Antibody variants against ribosomal protein bS6

Our target is small ribosomal subunit protein bS6 from Chloroflexota: MREYEVVVIVQPDLDDTAFADVVGRISGWIKDSGGEVSKTDVWGKRQLAYPIRKYNEGQYFLMNVKMAPTFGTELDRNLRFLEPVIRYMLVAK

We start from this antibody Fv, with VH and VL each numbered sequentially: VH: QVQLVQSGAEVKKPGSSVKVSCKASGYTFTDGHIHWVRQAPGQGLEWMGEINPQSGFVDYNQRFKGRVTITADESTSTAYMELSSLRSEDTAVYYCARPPFGKDDALDIWGQGTLVTVSS VL: DIVMTQTPLSLSVTPGQPASISCRSSQSVVNSYGRTFLHWYLQKPGQSPQLLIYEASNRFSGVPDRFSGSGSGTDFTLKISRVEAEDVGVYYCMQGFGKQYTFGQGTKLEIK

Modelled complex:
Amino acid sequence: MREYEVVVIVQPDLDDTAFADVVGRISGWIKDSGGEVSKTDVWGKRQLAYPIRKYNEGQYFLMNVKMAPTFGTELDRNLRFLEPVIRYMLVAK
Amino acid sequence: QVQLVQSGAEVKKPGSSVKVSCKASGYTFTDGHIHWVRQAPGQGLEWMGEINPQSGFVDYNQRFKGRVTITADESTSTAYMELSSLRSEDTAVYYCARPPFGKDDALDIWGQGTLVTVSS
Amino acid sequence: DIVMTQTPLSLSVTPGQPASISCRSSQSVVNSYGRTFLHWYLQKPGQSPQLLIYEASNRFSGVPDRFSGSGSGTDFTLKISRVEAEDVGVYYCMQGFGKQYTFGQGTKLEIK
């Protein structure tokens, strides 16, 4: 198990329920892998430094996680298919 | 002027290894994945794998499983691909490439290619 | 692995005439949200591949409007409305949907 920060940017037009569903799905994938989510920090809506898929802003959150490095490629793939997510960064601590 | 600049051509013997470098410039290296794609003479393109330089996460084409190792060095903005147990069929041009940012999988920037020749 | 099949494998085209290249995937490369993970590249003689079309139909920056992409599901088409001498090279489709990215075999475009 290794520590990571997962930064996720979600499209800006999700309501609170849809946003919470995104957070819950990502947390669920990590926990189902045998990993752990120690912190979820919602940063709110922010302007993007550059447009992504025609969005000029996005809803940000950060997760502090522990997970196996071998799960990281699967998490990357799962985030790719989670359409409300417009960008994500997986940062090793 | 975003670029990926690769190491020079190599001639190798069967059974040896080759390590090709790919130096990124003109953008923040950790902002995107680096992919490796090869092309045998007169043949098509074959994806070999990718790395996320921030995390070190790597995904490999299973056809190369156990022979390919992809790494990245954040301090030098350089990605590496090492192919071991070389065979004559591994003679190819090896490219590094990157997508834009976010969830893109389209490869918009390509290195110049590195010819690796495997012969006895 | 998702197999990408291009037809034809070779084209010989009179300058100013249209060209059409087909790419078929062994399974859908469209996700449940309707996003298409199908991209087109051109490799000119002696050069690295360059991106032409991303997500089936979007022209990449700087690509002439005589290039267009279409299709959905498993069947995709690249069209060149009027072929020019600079369009010579090998065209590849690629899918980024599956766990393994795969390319079509390539279609060589030549001028008659």
């Amino acid at each position: 198990m290794r520590e990571y920060e997962v930064v996720v940017i979600v499209q800006p037009d999700l309501d609170d329920t849809a946003f919470a569903d995104v957070v819950g799905r990502i947390s669920g994938w990590i926990k189902d892998s045998g990993g752990e989510v120690s912190k979820t920090d919602v940063w709110g809506k922010r302007q993007l430094a550059y447009p992504i898929r025609k969005y000029n802003e996005g809803q940000y959150f950060l997760m502090n996680v522990k997970m196996a490095p071998t799960f990281g490629t699967e998490l990357d793939r799962n985030l790719r298919f989670l359409e409300p997510v417009i960008r994500y960064m997986l940062v090793a601590k | 002027q975003v670029q990926l600049v690769q190491s020079g051509a190599e001639v190798k013997k069967p059974g040896s290894s080759v390590k090709v470098s790919c130096k990124a410039s003109g953008y923040t290296f950790t902002d995107g994945h680096i992919h490796w794609v090869r092309q045998a003479p007169g043949q098509g393109l074959e994806w070999m794998g990718e790395i996320n330089p921030q995390s070190g996460f790597v995904d490999y084409n299973q056809r190369f499983k156990g022979r390919v190792t992809i790494t990245a060095d954040e301090s030098t903005s350089t990605a590496y691909m090492e192919l071991s147990s070389l065979r004559s069929e591994d003679t190819a041009v090896y490219y590094c490439a990157r997508p834009p940012f976010g969830k893109d999988d389209a490869l918009d920037i390509w290195g110049q290619g590195t010819l690796v020749t495997v012969s006895s | 692995d998702i197999v990408m099949t291009q037809t034809p494998l070779s084209l010989s085209v009179t300058p100013g005439q249209p060209a059409s290249i087909s790419c078929r995937s062994s399974q859908s490369v469209v996700n449940s949200y309707g996003r298409t993970f199908l991209h087109w590249y051109l490799q000119k003689p002696g050069q690295s591949p360059q991106l032409l079309i991303y997500e089936a139909s979007n022209r990449f920056s700087g690509v002439p409007d005589r290039f267009s992409g279409s299709g959905s599901g498993t069947d995709f088409t690249l069209k060149i409305s009027r072929v020019e001498a600079e369009d010579v090279g090998v065209y590849y489709c690629m899918q980024g949907f599956g766990k393994q990215y795969t390319f079509g075999q390539g279609t060589k475009l030549e001028i008659k």

Nothing here is measured in a lab: every structure and every effect is a computer prediction.

1. Here we examine VH p.Phe57His. In our first working design, this CDR-H2 phenylalanine rests against target Tyr4, Met67, Gly72 and Leu90. Predicted binding is greatly diminished by the swap, so we keep phenylalanine. The mutant cannot be placed reliably on the target, but a smaller, polar ring probably suits this hydrophobic patch poorly.

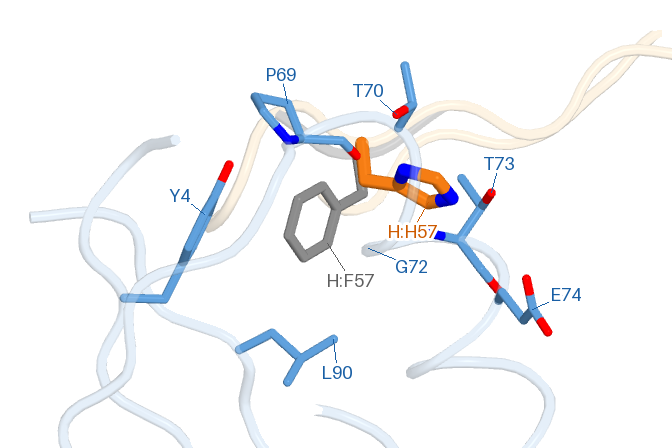
VH p.Phe57His laid onto the earlier pose near target Tyr4, Gly72 and Leu90, with the old side chain gray, the new one orange and target residues blue. Dashes in these pictures mark polar contacts in a single prediction; the text counts only contacts that most of the models share.

2. Next is VH p.His33Ala/p.Lys103Leu. The CDR-H1 histidine hydrogen-bonds to target Asp76, and the CDR-H3 lysine to the target backbone at Leu79, Arg80, Leu82 and Val85. It would seem that the pair leaves predicted affinity far lower, and we drop it. No trustworthy pose emerges. Neither new side chain can hydrogen-bond, so either could be responsible.

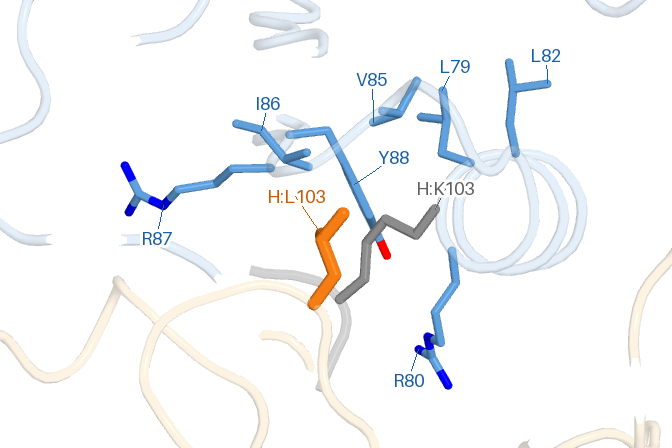
VH p.Lys103Leu with target Leu79, Arg80, Leu82 and Val85.

3. Now take VH p.Ser55Leu/p.Lys103Trp. The CDR-H2 serine touches target Leu90, while the lysine lies against target Arg80, Val85, Ile86 and Tyr88. This mutant is a large loss for predicted binding, and we set it aside. Its placement is uncertain, though tryptophan presumably cannot reproduce the bonds between lysine's amino group and the target backbone.

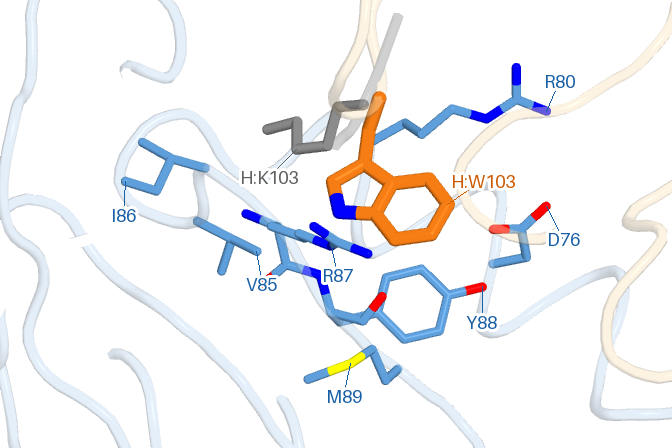
VH p.Lys103Trp with target Arg80, Val85, Ile86 and Tyr88.

4. Here we examine VH p.Ser55Tyr/p.Lys103Trp, replacing the same serine beside target Leu90 and the same backbone-binding lysine. Modelled binding is diminished, and the working design stands. The drop is milder than with leucine at VH position 55, but without a dependable pose, contacts cannot tell us why.

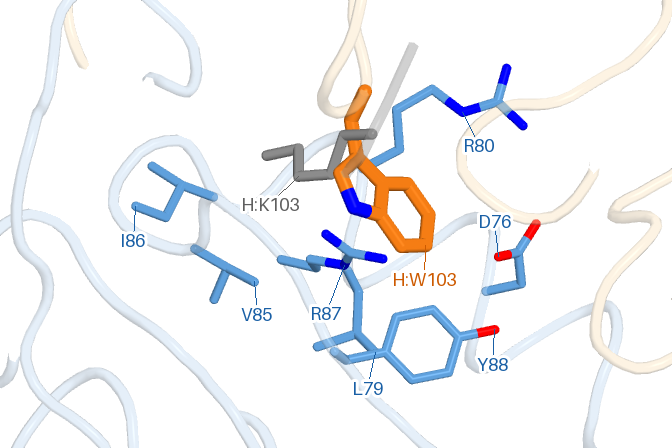
VH p.Lys103Trp with target Asp76, Leu79, Arg80 and Val85.

5. We move to CDR-L3 with VL p.Phe97Trp/p.Gly98Val. The phenylalanine leans on target Phe81, and the glycine has no lasting contact. It would seem that these swaps leave computed affinity much lower, so neither stays. The complex is too uncertain to read. The larger ring may not fit, or valine may restrict a loop that needs glycine's flexibility.

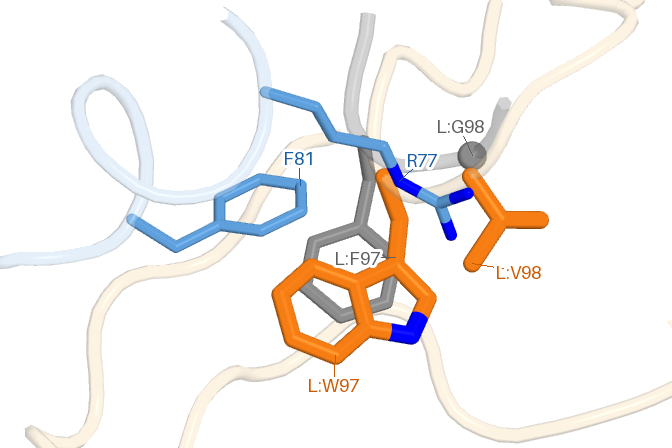
VL p.Phe97Trp/p.Gly98Val with target Arg77 and Phe81.

6. Consider VH p.Phe57Met/VL p.Asn31Tyr. The phenylalanine covers the patch around target Tyr4 and Leu90, and the CDR-L1 asparagine hydrogen-bonds to target Glu83. The combination is a heavy loss for predicted binding and is discarded. Again we have no reliable pose. Losing the flat ring could matter, as could losing the asparagine's bond.

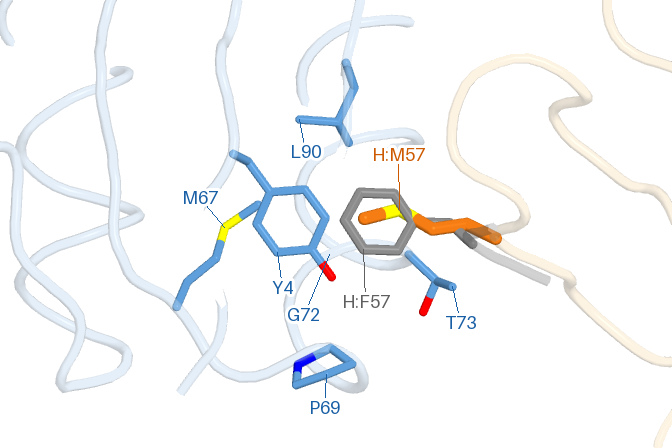
VH p.Phe57Met with target Tyr4, Met67, Pro69 and Leu90.

7. Here we examine VH p.Glu50Leu/p.Gln54Tyr, both in CDR-H2. The glutamate forms a salt bridge with target Arg80, and the glutamine touches target Val91. Predicted binding is diminished, so we keep neither swap. The new contacts are unclear. Leucine cannot balance the arginine's charge, which is a plausible cost, but the tyrosine may contribute too.

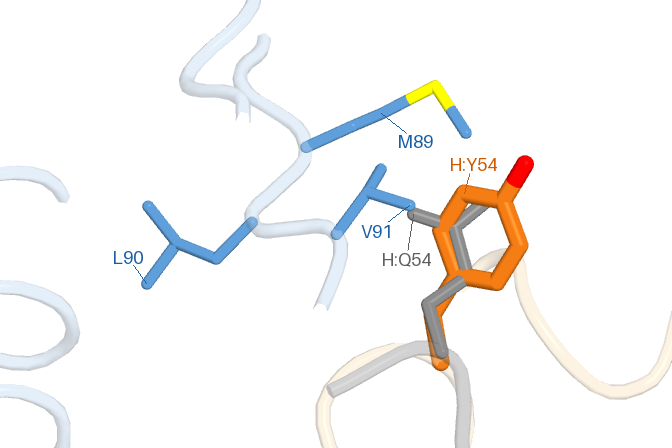
VH p.Gln54Tyr with target Met89, Leu90 and Val91.

8. VH p.Gly102Leu replaces a CDR-H3 glycine that only grazes target Ile86 and Arg87. It would seem that this swap leaves predicted affinity far higher, and the mutant becomes our working design. Leucine settles against target Tyr88 and hydrogen-bonds to it through its own backbone. Nearby, VH Asp105 takes over from VH Glu50 in the salt bridge with target Arg80. The likely benefit is hydrophobic contact where there was no side chain.

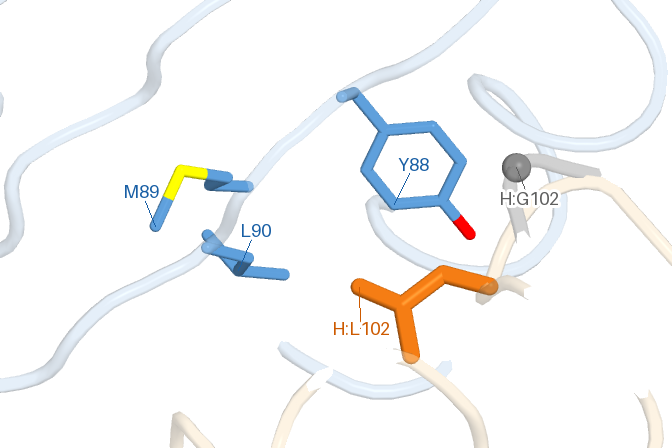
VH p.Gly102Leu, with the old binder laid onto the new pose, beside target Tyr88, Met89 and Leu90.

9. On that background comes VH p.Gln54Leu/p.Ser55Leu. The glutamine now touches target Met89 and Val91 and bonds to the backbone of target Leu90, the residue the serine rests on. The pair is a large loss for modelled binding, and we leave it behind. Both leucines reach target Leu90, and VH Leu55 also meets target Tyr4, while VH Phe57 loses target Tyr4 and Met67. Perhaps the added bulk displaces that ring.

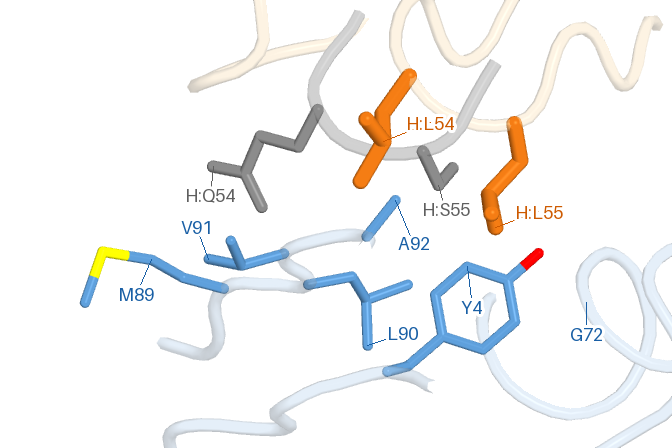
VH p.Gln54Leu/p.Ser55Leu with target Tyr4, Met89, Leu90 and Val91.

10. Here we examine VL p.Gly98Gln, at a glycine that just brushes target Arg77. Computed binding is diminished by it, so glycine stays. Glutamine finds no steady partner, and the backbones of VL Gly96 and VL Phe97 lose their hydrogen bonds to target Arg80 and Arg77, respectively. This suggests that a side chain here disturbs the loop.

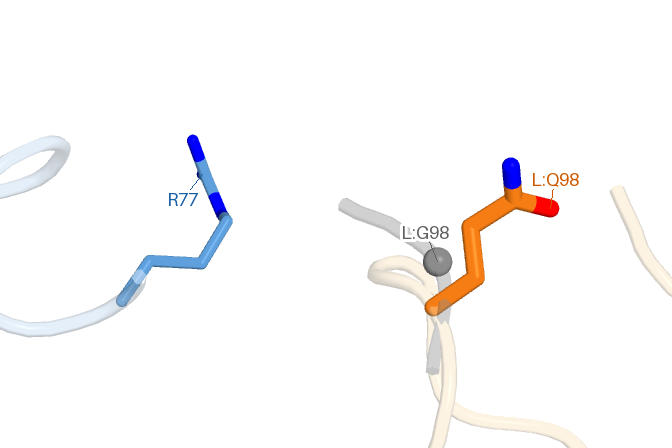
VL p.Gly98Gln with target Arg77.

11. Next is VH p.Leu102Thr/VL p.Tyr33Pro. The leucine sits on target Tyr88, while the CDR-L1 tyrosine hydrogen-bonds to target Arg25 and covers target Leu82, Glu83 and Pro84. It would seem that the pair leaves predicted affinity lower, and we pass it over. Threonine still touches target Tyr88 and adds a bond to its backbone, but proline retains only target Glu83. That smaller footprint may be the cost, although the swaps cannot be separated.

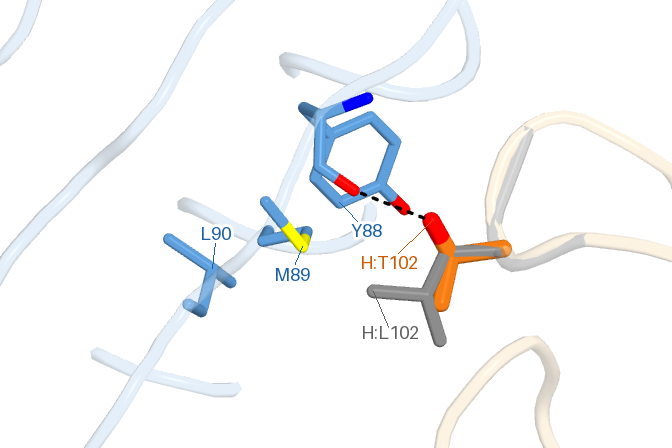
VH p.Leu102Thr with target Tyr88, Met89 and Leu90.

12. Now take VH p.Gln54Leu alone, at the glutamine lying along target Met89, Leu90 and Val91. This swap is roughly binding-neutral in the prediction, and the working design is unchanged. Leucine keeps the contacts with target Met89 and Val91 but gives up the hydrogen bond, which appears dispensable. That points to VH Leu55, alone or with its neighbour, as the trouble in mutant 9.

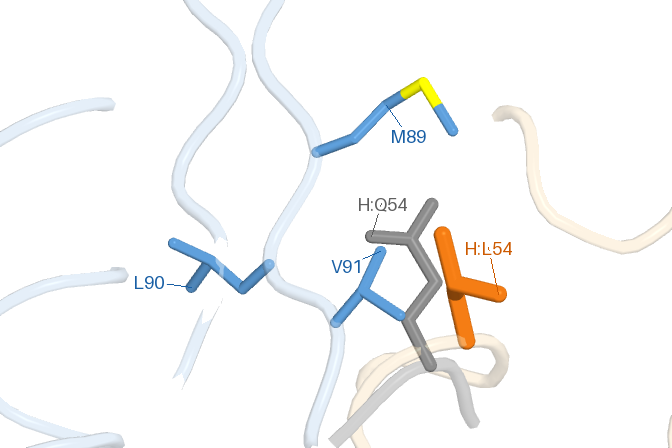
VH p.Gln54Leu with target Met89, Leu90 and Val91.

13. Here we examine VH p.Asp104Lys/VL p.Phe97Ala. The CDR-H3 aspartate hardly reaches target Arg80, while the phenylalanine lies against target Phe81 and bonds through its backbone to target Arg77. Predicted binding is sharply diminished, and both swaps go. Lysine stays peripheral, and alanine scarcely meets target Phe81. Lost aromatic contact is a likely cause, though the charge reversal may also hurt.

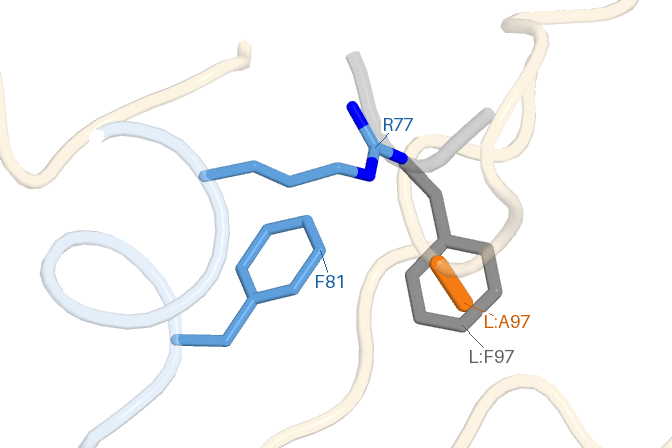
VL p.Phe97Ala with target Arg77 and Phe81.

14. Back in CDR-H2, VH p.Ser55Tyr/p.Asp59Met changes the serine on target Leu90 and the aspartate on target Thr73. It would seem that this leaves modelled affinity far lower, so we keep neither. Tyrosine reaches target Tyr4 and bonds to the target backbone from Leu90 to Ala92, while methionine makes only glancing contact. VH Phe57, however, loses target Met67 and Pro69, so the new contacts may come at the expense of more valuable ones.

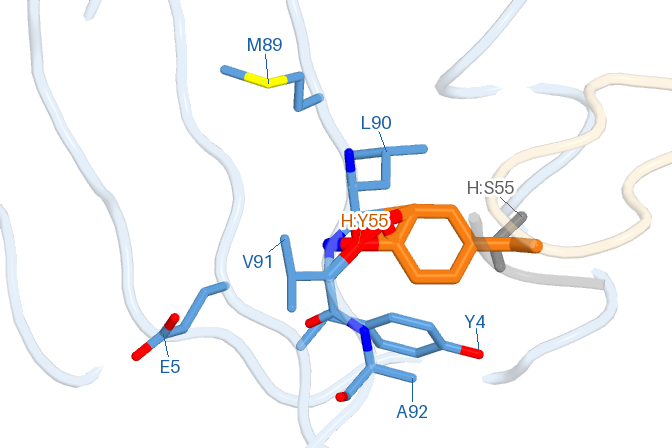
VH p.Ser55Tyr with target Tyr4, Leu90, Val91 and Ala92.

15. Consider VH p.Gln54Leu/p.Asp105Thr. The glutamine touches target Met89 and Val91, and the CDR-H3 aspartate forms a salt bridge with target Arg80. The pair is a gain for predicted binding and enters the working design. Leucine keeps both contacts, threonine only skims target Arg80, and VH His33 gains a hydrogen bond to that arginine. Since the leucine alone is neutral, threonine probably makes the difference, perhaps by freeing the arginine for other partners.

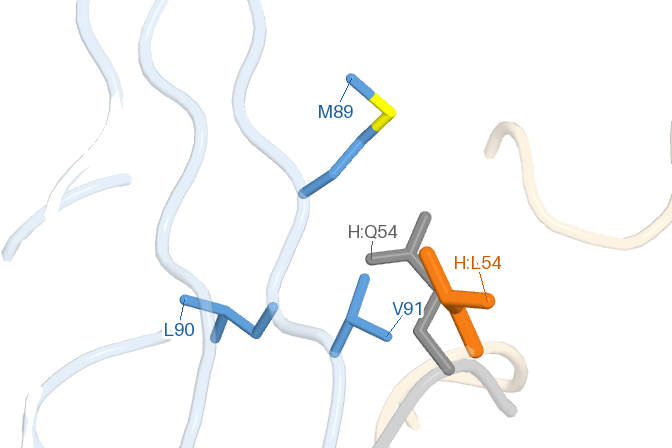
VH p.Gln54Leu beside target Met89, Leu90 and Val91.

16. Here we examine VH p.Val58Ser/p.Phe101Asn. The CDR-H2 valine bonds through its backbone to target Thr73, and the CDR-H3 phenylalanine touches target Tyr50. Predicted binding is enhanced, and we carry both swaps forward. Serine keeps the backbone bond, asparagine has no consistent contact, and VH Thr105 now meets target Phe81. These contacts do not clearly explain the gain or single out either swap.

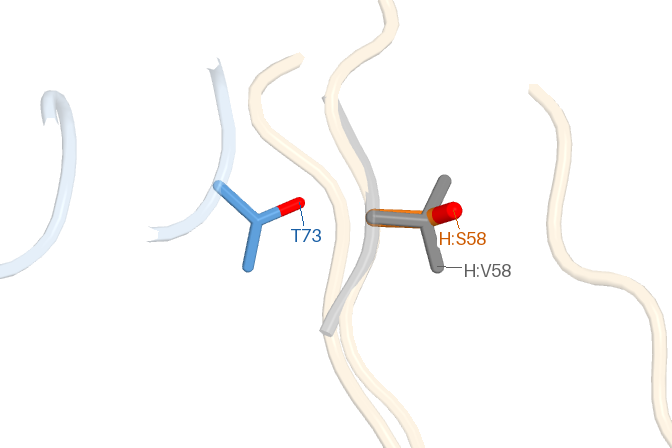
VH p.Val58Ser with target Thr73.

17. VH p.Leu54Asp/p.Leu102Ser replaces one leucine on target Met89 and Val91 and another on target Tyr88. It would seem that the pair leaves computed affinity much lower, so both leucines stay. Aspartate shifts to target Leu90, serine remains on target Tyr88, and each hydrogen-bonds to the target backbone. Those bonds probably fail to repay the lost hydrophobic contact and the cost of stripping water from polar groups.

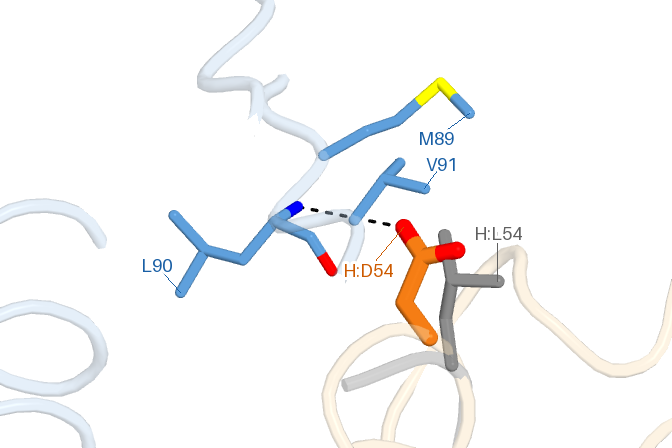
VH p.Leu54Asp with target Met89, Leu90 and Val91.

The best design is therefore mutant 16, predicted to bind far better than the start. It carries VH p.Gln54Leu/p.Val58Ser/p.Phe101Asn/p.Gly102Leu/p.Asp105Thr, with VL unchanged.

Here is its sequence: VH: QVQLVQSGAEVKKPGSSVKVSCKASGYTFTDGHIHWVRQAPGQGLEWMGEINPLSGFSDYNQRFKGRVTITADESTSTAYMELSSLRSEDTAVYYCARPPNLKDTALDIWGQGTLVTVSS VL: DIVMTQTPLSLSVTPGQPASISCRSSQSVVNSYGRTFLHWYLQKPGQSPQLLIYEASNRFSGVPDRFSGSGSGTDFTLKISRVEAEDVGVYYCMQGFGKQYTFGQGTKLEIK

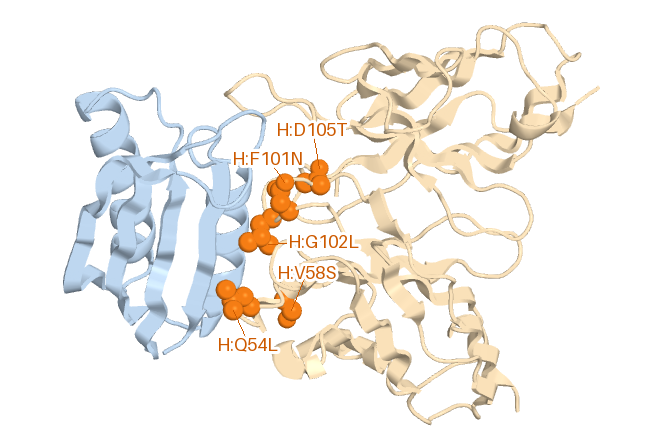
The whole final complex, with the target pale blue, the binder pale orange and side chains that differ from the start as orange spheres.

So what does this target want? Along its strand from Tyr88 to Val91, the predictions favor hydrophobic contact, most clearly from leucine at VH 102, with leucine or glutamine acceptable at VH 54. They favor phenylalanine at VH 57, over target Tyr4, Met67 and Leu90, and a small neighbour at VH 55. At VH 105, neutral threonine appears preferable to aspartate, while VH Ser58 and VH Asn101 are supported only as a pair.

On the less direct evidence of paired swaps, the predictions also favor keeping VH Lys103 against the target backbone, VH His33 and VH Glu50 by target Asp76 and Arg80, VL Phe97 on target Phe81, and VL Asn31 and VL Tyr33 around target Glu83. They argue against bulk at VH 55, replacing VL Gly98, and trading hydrophobic contact on the target strand for extra hydrogen bonds.